# Reshaping a minibinder against a GIY-YIG domain protein

Our target was a bacterial GIY-YIG domain-containing protein. The site we were looking at comprised two helical stretches and the short loop between them, where tryptophans and a leucine lay among positively charged side chains.

Here is the target: MPLGMAFYVYIMSNRMHGTLYVGHTDDLVHRVETHKTGTVPGFSQQHDLKLLVYYELHDSREAARRRERRLKHWLRAWKIKLINEANPEWRDLAEDLNQ

And here is the starting minibinder, 85 residues long: DMVEELESNLKSLGDIDGMDEEILEEPVEMFAKQMKENPATAEGMSKEDYQKIMNPKGDYKKAAKIIKAHLEKRLAEEKAKKAAQ

Predicted structure:
């Protein structure tokens, strides 16, 4: 039985209701680490976005890319509602990835 | 801060003329839902513009442009309020 690669759409932030960054990746642990070390250039680095506040799984890169594009065009309040429904305390979900 | 939120929202809408209609459908529909659920969202909007957002009739670029113009007007109003303080 083949194991497919997992693809993620995720949201980084700097605090509860803070600045938001939407991305996609096939290696969530590594991508979050690059945000935390400040090596993702541009917006994420400028705003010190180190908290993983939301992620969702997709079974293809194209599905994840499509979802990322949709979320990038969402208004801020809609992204906040998505985060609040899944992670109301805005915990750093990276802690769950390193069990 | 309302100014920062409006500026962020305008950036998310982006350059509407350069976008595919299919990308614009969801934000237009979600904005219409927000206007219906929270009337303050449409404060100052003409009845004609309100109706075009609520019923785009397949013209999502036109609806999105109306939304963007509304947010630009709100941003200018909020900046004017801050300058008067």
């Amino acid at each position: 039985m083949p194991l497919g690669m997992a693809f993620y759409v995720y949201i980084m932030s700097n605090r509860m209701h803070g600045t938001l960054y939407v991305g996609h990746t096939d290696d969530l642990v590594h991508r979050v680490e690059t945000h935390k070390t400040g090596t993702v250039p541009g917006f994420s680095q400028q705003h010190d976005l180190k908290l993983l506040v939301y992620y969702e799984l997709h079974d293809s890169r194209e599905a994840a890319r499509r979802r990322e594009r949709r979320l990038k065009h969402w208004l801020r309040a809609w992204k906040i509602k998505l985060i609040n429904e899944a992670n109301p305390e805005w915990r750093d979900l990276a802690e769950d990835l390193n069990q | 801060d309302m100014v920062e939120e409006l500026e962020s929202n305008l950036k998310s809408l982006g350059d509407i003329d350069g976008m595919d209609e299919e990308i614009l459908e969801e934000p237009v529909e979600m904005f219409a839902k927000q206007m219906k659920e929270n009337p303050a969202t449409a404060e100052g909007m003409s009845k004609e513009d309100y109706q075009k957002i609520m019923n785009p009739k397949g013209d999502y670029k036109k609806a999105a442009k109306i939304i963007k113009a509304h947010l630009e007007k709100r941003l200018a109003e909020e900046k004017a309020k801050k300058a008067a303080q």

Every structure and every change in binding you will see was computed, not measured. Each variant was built on, and compared with, the best design so far, which I'll call the template.

## Glutamate 5 to aspartate, asparagine 9 to glycine, glutamate 26 to asparagine

In the binder's first helix, Glu5 lay against target Arg76, while Asn9 touched Leu75 and hydrogen-bonded to the Arg76 backbone. In its second helix, Glu26 formed a salt bridge with target Arg70 and a hydrogen bond with Trp74.

Together, these substitutions made a far poorer predicted binder. No reliable pose emerged, and we couldn't apportion the blame.

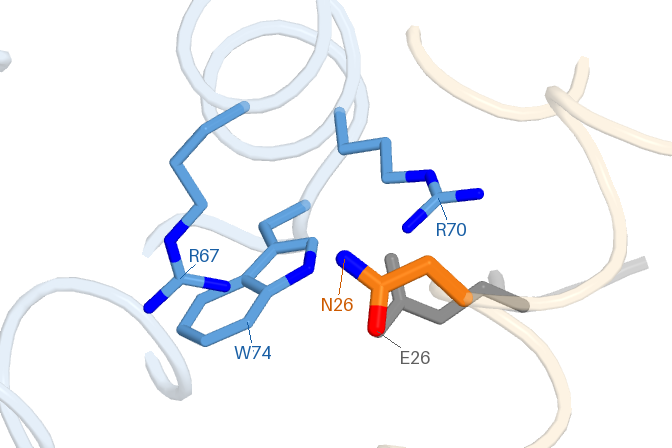
Glutamate 26 to asparagine, with the old side chain gray, the new one orange, and target Arg67, Arg70 and Trp74 blue. Here and below, any dashes link polar atoms that lie close in one sampled model; the text goes by what most predictions agree on, which may be fewer bonds.

## Serine 8 to glutamate

Ser8, in the first helix, only grazed target Arg76. In silico, this variant's affinity improved, and it became the template. Glu8 rested against Arg76 and formed salt bridges with both it and target Lys79, so a longer, acidic side chain apparently suited this basic patch.

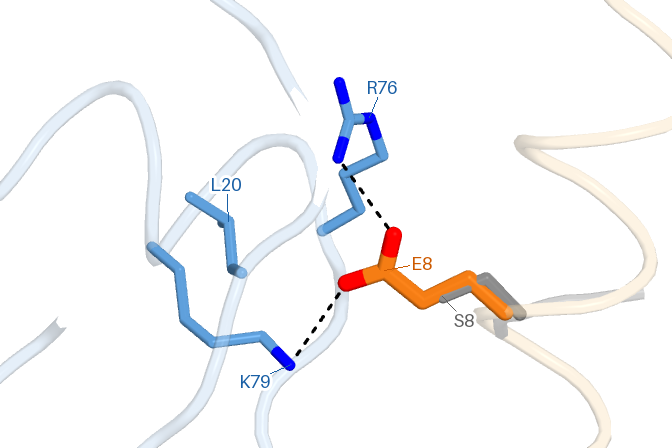
Serine 8 to glutamate, with target Leu20, Arg76 and Lys79.

## Methionine 30 to tyrosine

Met30, in the second helix, nestled against target Trp74 and Trp78. Introducing tyrosine sharply decreased predicted affinity. The complex couldn't be modelled with confidence, but a rigid ring may have fitted poorly where flexible methionine had been.

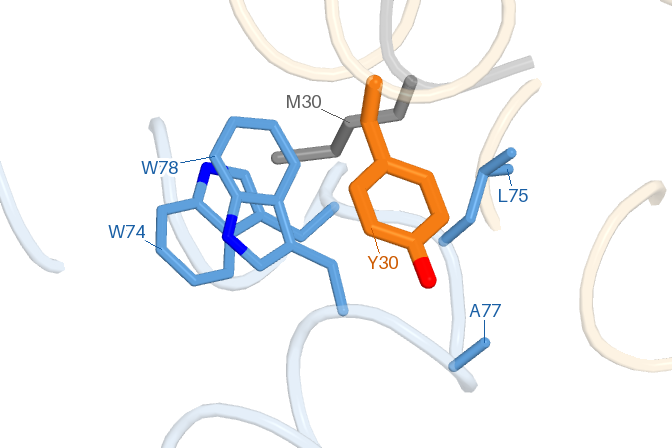
Methionine 30 to tyrosine, with target Trp74, Leu75, Ala77 and Trp78.

## Glutamate 5 to valine

Glu5, you'll recall, leaned on target Arg76. Valine here made a poorer predicted binder than the template. Short and uncharged, it kept no stable target contact, which probably explained the loss. Binder Lys33 also came close to the similarly charged target Lys81.

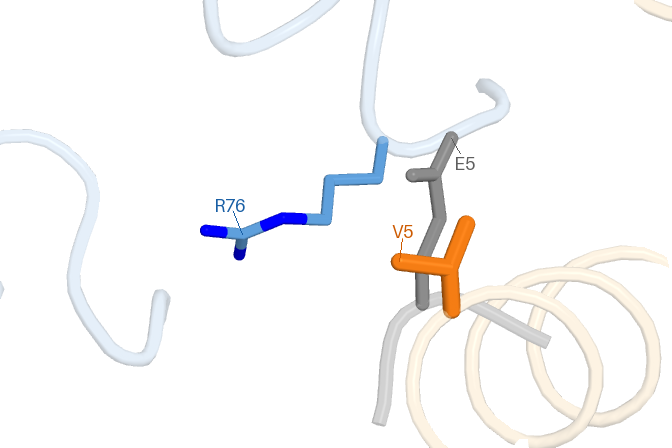
Glutamate 5 to valine, with target Arg76.

## Methionine 30 to aspartate

With aspartate replacing the methionine beside target Trp74 and Trp78, computed affinity declined. Asp30 touched target Leu75 and Trp78 and hydrogen-bonded to their backbones, and neighbouring binder residues gained contacts too. But it no longer reached Trp74, and burying a charge may have cost more than those gains repaid.

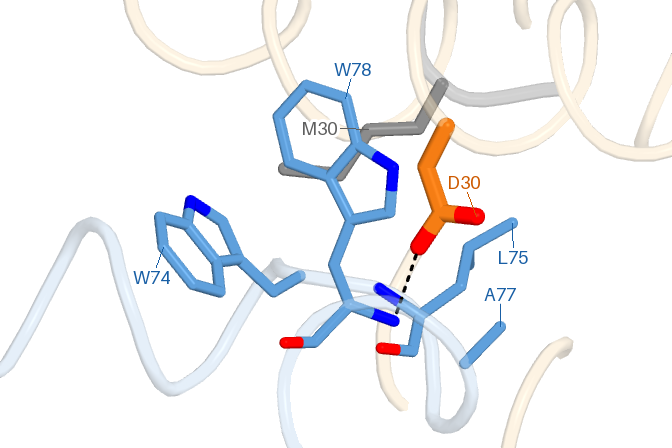
Methionine 30 to aspartate, with target Trp74, Leu75, Ala77 and Trp78.

## Lysine 73 to glutamate

The binder's Lys73, in its fourth helix, had no lasting contact with the target. Introducing glutamate increased predicted affinity, and the substitution joined Glu8 in the template. Glu73 made no lasting contact either, so contacts didn't explain the gain, though long-range attraction to the basic site was one possibility.

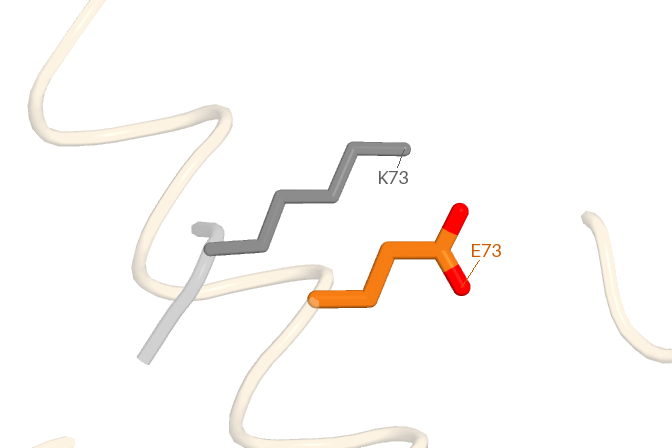
Lysine 73 to glutamate, with no target residue near enough to show.

## Glutamate 5 to aspartate, lysine 33 to arginine, glutamine 34 to valine

Glu5 touched target Arg76. Over in the second helix, Lys33 sat near target Lys81, and Gln34 hydrogen-bonded to target Trp78.

This combination made a much poorer predicted binder, with no trustworthy pose. Valine's side chain couldn't have supplied that hydrogen bond, but no single cause was isolated.

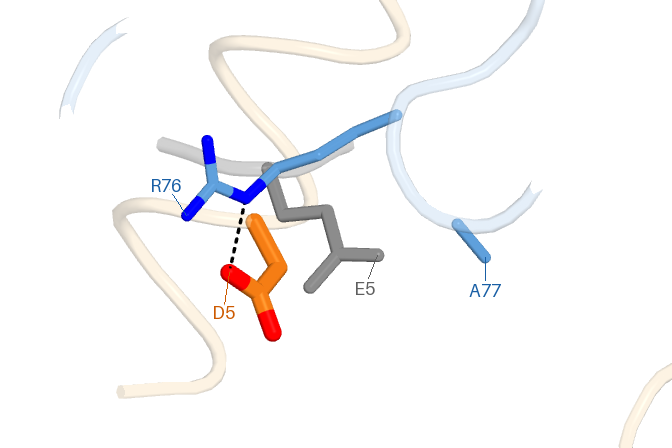
Glutamate 5 to aspartate, with target Arg76 and Ala77.

## Methionine 30 to lysine

Here lysine took the place of Met30, which lay against target Trp74 and Trp78. Modelled affinity fell far below the template's. Lys30 still touched both rings, so the contacts alone offered no explanation. Perhaps its charge was poorly accommodated in this template.

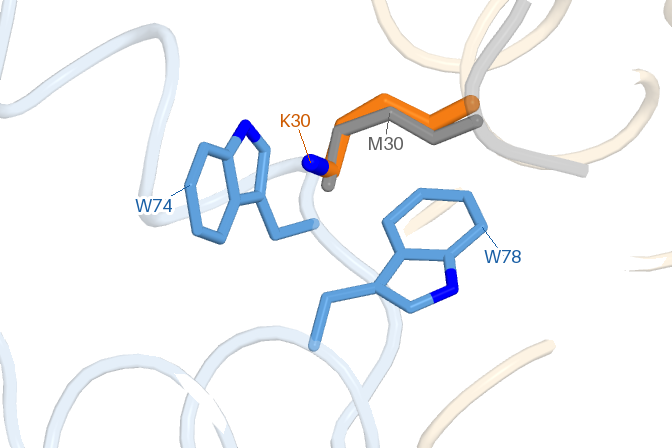
Methionine 30 to lysine, with target Trp74 and Trp78.

## Glutamate 26 to aspartate, phenylalanine 31 to tyrosine, glutamine 34 to serine

Along the second helix, Glu26 engaged target Arg70 and Trp74, Phe31 covered target Leu75 and Trp78, and Gln34 hydrogen-bonded to that same Trp78.

Introducing these substitutions decreased predicted affinity. Asp26 kept its partners, but Tyr31 lost Trp78 and Ser34 scarcely reached it. Binder Leu13 also left Leu75, although other contacts formed. A looser hold on Trp78 was a plausible cause.

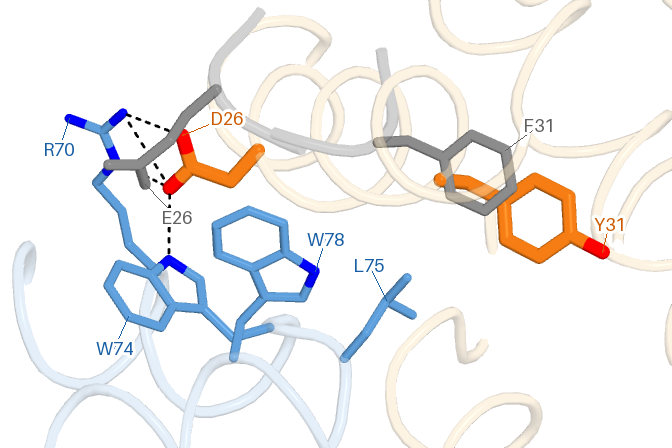
Glutamate 26 to aspartate and phenylalanine 31 to tyrosine, with target Arg70, Trp74, Leu75 and Trp78.

## Asparagine 9 to aspartate

Asn9 met target Leu75 and the Arg76 backbone. Aspartate made a roughly equivalent predicted binder and wasn't carried forward. It preserved both the packing and the hydrogen bond, presumably because the two side chains are so alike in shape.

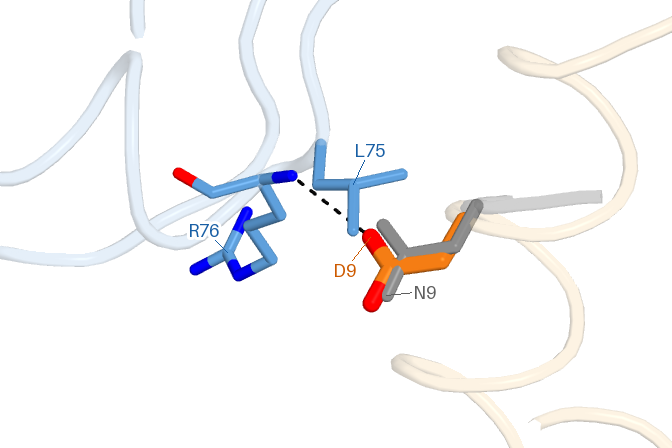
Asparagine 9 to aspartate, with target Leu75 and Arg76.

## Methionine 30 to serine

This variant put a small serine where Met30 spanned target Trp74 and Trp78. In silico, affinity declined. Ser30 touched target Leu75 and hydrogen-bonded to Trp78 but missed Trp74, while binder Phe31 and Gln34 both lost Trp78. New contacts nearby apparently couldn't compensate.

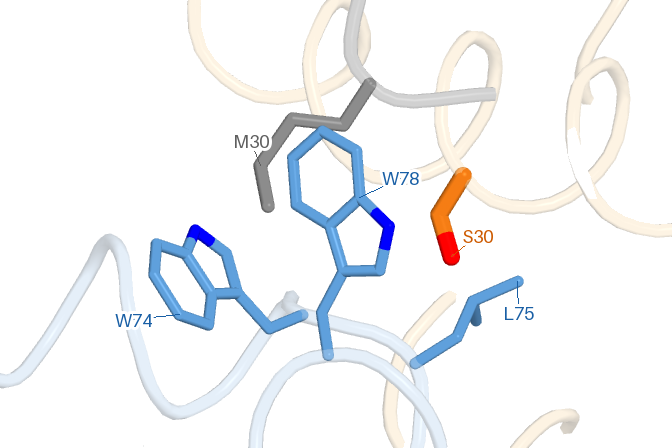
Methionine 30 to serine, with target Trp74, Leu75 and Trp78.

## Asparagine 9 to arginine, methionine 30 to valine, phenylalanine 31 to arginine

Between them, the original residues contacted target Trp74, Leu75, Arg76 and Trp78. Replacing all three greatly decreased predicted affinity and left the pose uncertain. Arginines seemed ill suited to a hydrophobic patch with positive surroundings, though neither was tested alone.

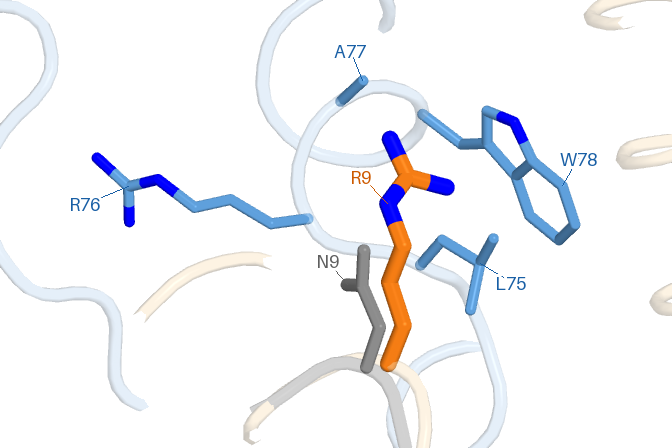
Asparagine 9 to arginine, with the variant laid onto the earlier design's pose beside target Leu75, Arg76, Ala77 and Trp78.

## Leucine 13 to glycine

Leu13, in the first helix, pressed against target Leu75. Glycine made a far poorer predicted binder, without a dependable pose. Removing the side chain probably sacrificed hydrophobic contact, and may also have loosened the helix.

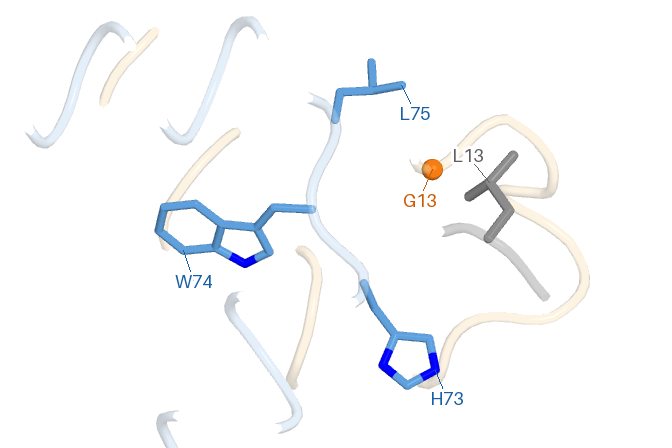
Leucine 13 to glycine, with target His73, Trp74 and Leu75.

## Proline 27 to alanine

Pro27, in the second helix, sat against target Trp78. The alanine variant's computed affinity dropped steeply. Ala27 merely brushed target His73, and binder Leu13 lost target Leu75, suggesting that alanine was too small to support the surrounding packing.

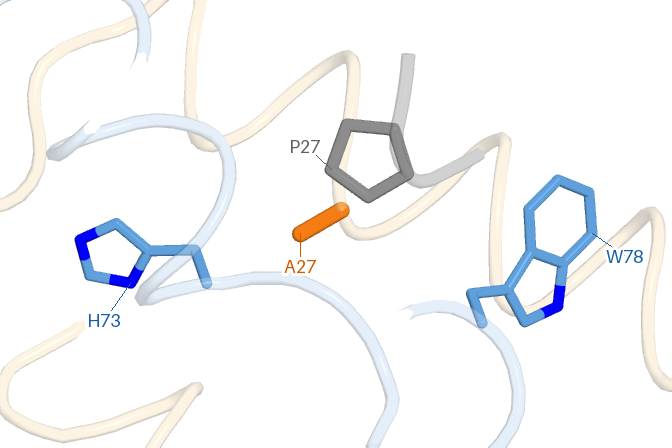
Proline 27 to alanine, with target His73 and Trp78.

## Isoleucine 23 to glutamate, proline 27 to valine, methionine 30 to lysine

In the second helix, Ile23 touched target His73, Pro27 touched target Trp78, and Met30 touched both tryptophans.

Introducing these substitutions increased predicted affinity, and all three entered the template. Glu23 kept His73 and added a salt bridge to target Arg69, which also gained a hydrogen bond with the backbone of binder Gly18. Val27 and Lys30 retained their predecessors' contacts.

Notice that Lys30 alone had fared very badly. Its new neighbours may have accommodated it or outweighed its cost, but we couldn't credit any one substitution.

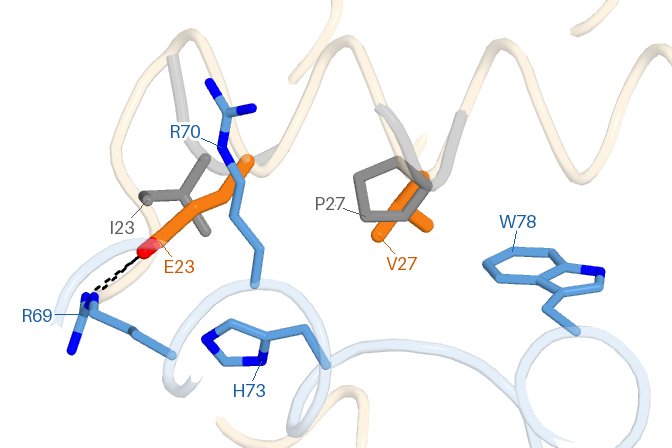
Isoleucine 23 to glutamate and proline 27 to valine, with target Arg69, Arg70, His73 and Trp78.

## Serine 12 to asparagine

Ser12, in the first helix, hydrogen-bonded to the backbones of target Lys72 and Trp74, and engaged target His73 through packing and its own backbone. Asparagine made an about equivalent predicted binder, so the template stood. Asn12 lost only the Lys72 bond, which appeared dispensable here.

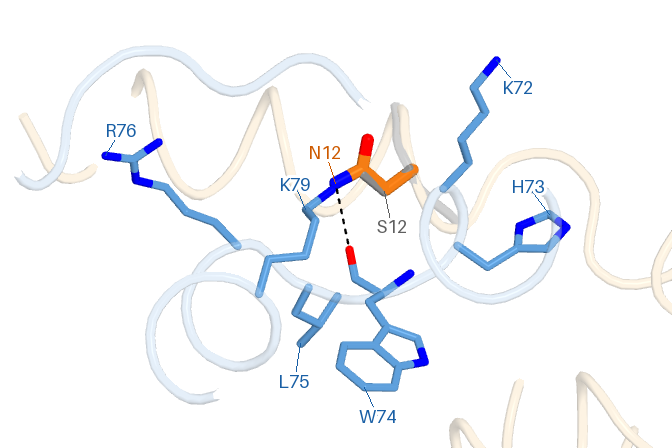
Serine 12 to asparagine, with target residues including Lys72, His73 and Trp74.

## The best design and what this target wanted

The best design combined Glu8, Glu23, Val27, Lys30 and Glu73. Its interface was confidently modelled, and it was predicted to bind far better than the starting design.

Here is its sequence: DMVEELEENLKSLGDIDGMDEEELEEVVEKFAKQMKENPATAEGMSKEDYQKIMNPKGDYKKAAKIIKAHLEERLAEEKAKKAAQ

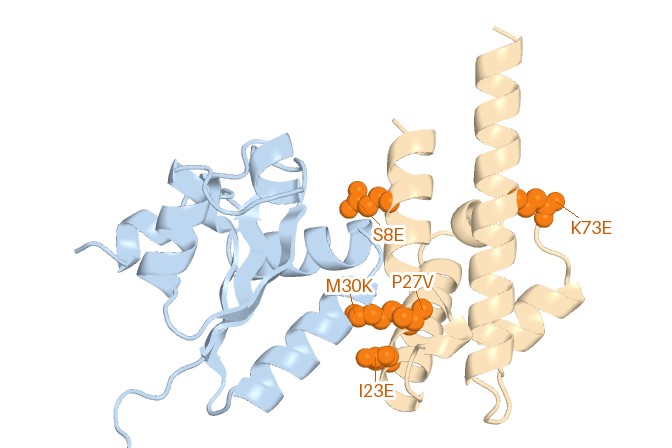
The final complex, with the target pale blue, the binder pale orange, and side chains that differ from the start as orange spheres.

So what did the predictions favor? At the centre, they favored nonpolar packing on target Trp74, Leu75 and Trp78, supplied by binder Leu13, Phe31, proline or valine at 27, and a long, flexible side chain at 30. Methionine served there, while lysine did so only alongside Glu23 and Val27. Around that core, they favored hydrogen bonds from compact polar residues at 9 and 12, and from Glu26 and Gln34.

At the rim, they favored glutamates. In the final model, binder Glu5 and Glu8 met target Arg76, Glu23 paired with target Arg69, and Glu22 had taken over the salt bridge to target Arg70 from Glu26.

The predictions argued against shrinking positions 13 or 27, against valine at 5, and against tyrosine, aspartate or serine at 30. Variants that replaced Phe31 or Gln34 also lost ground, though always with other substitutions present.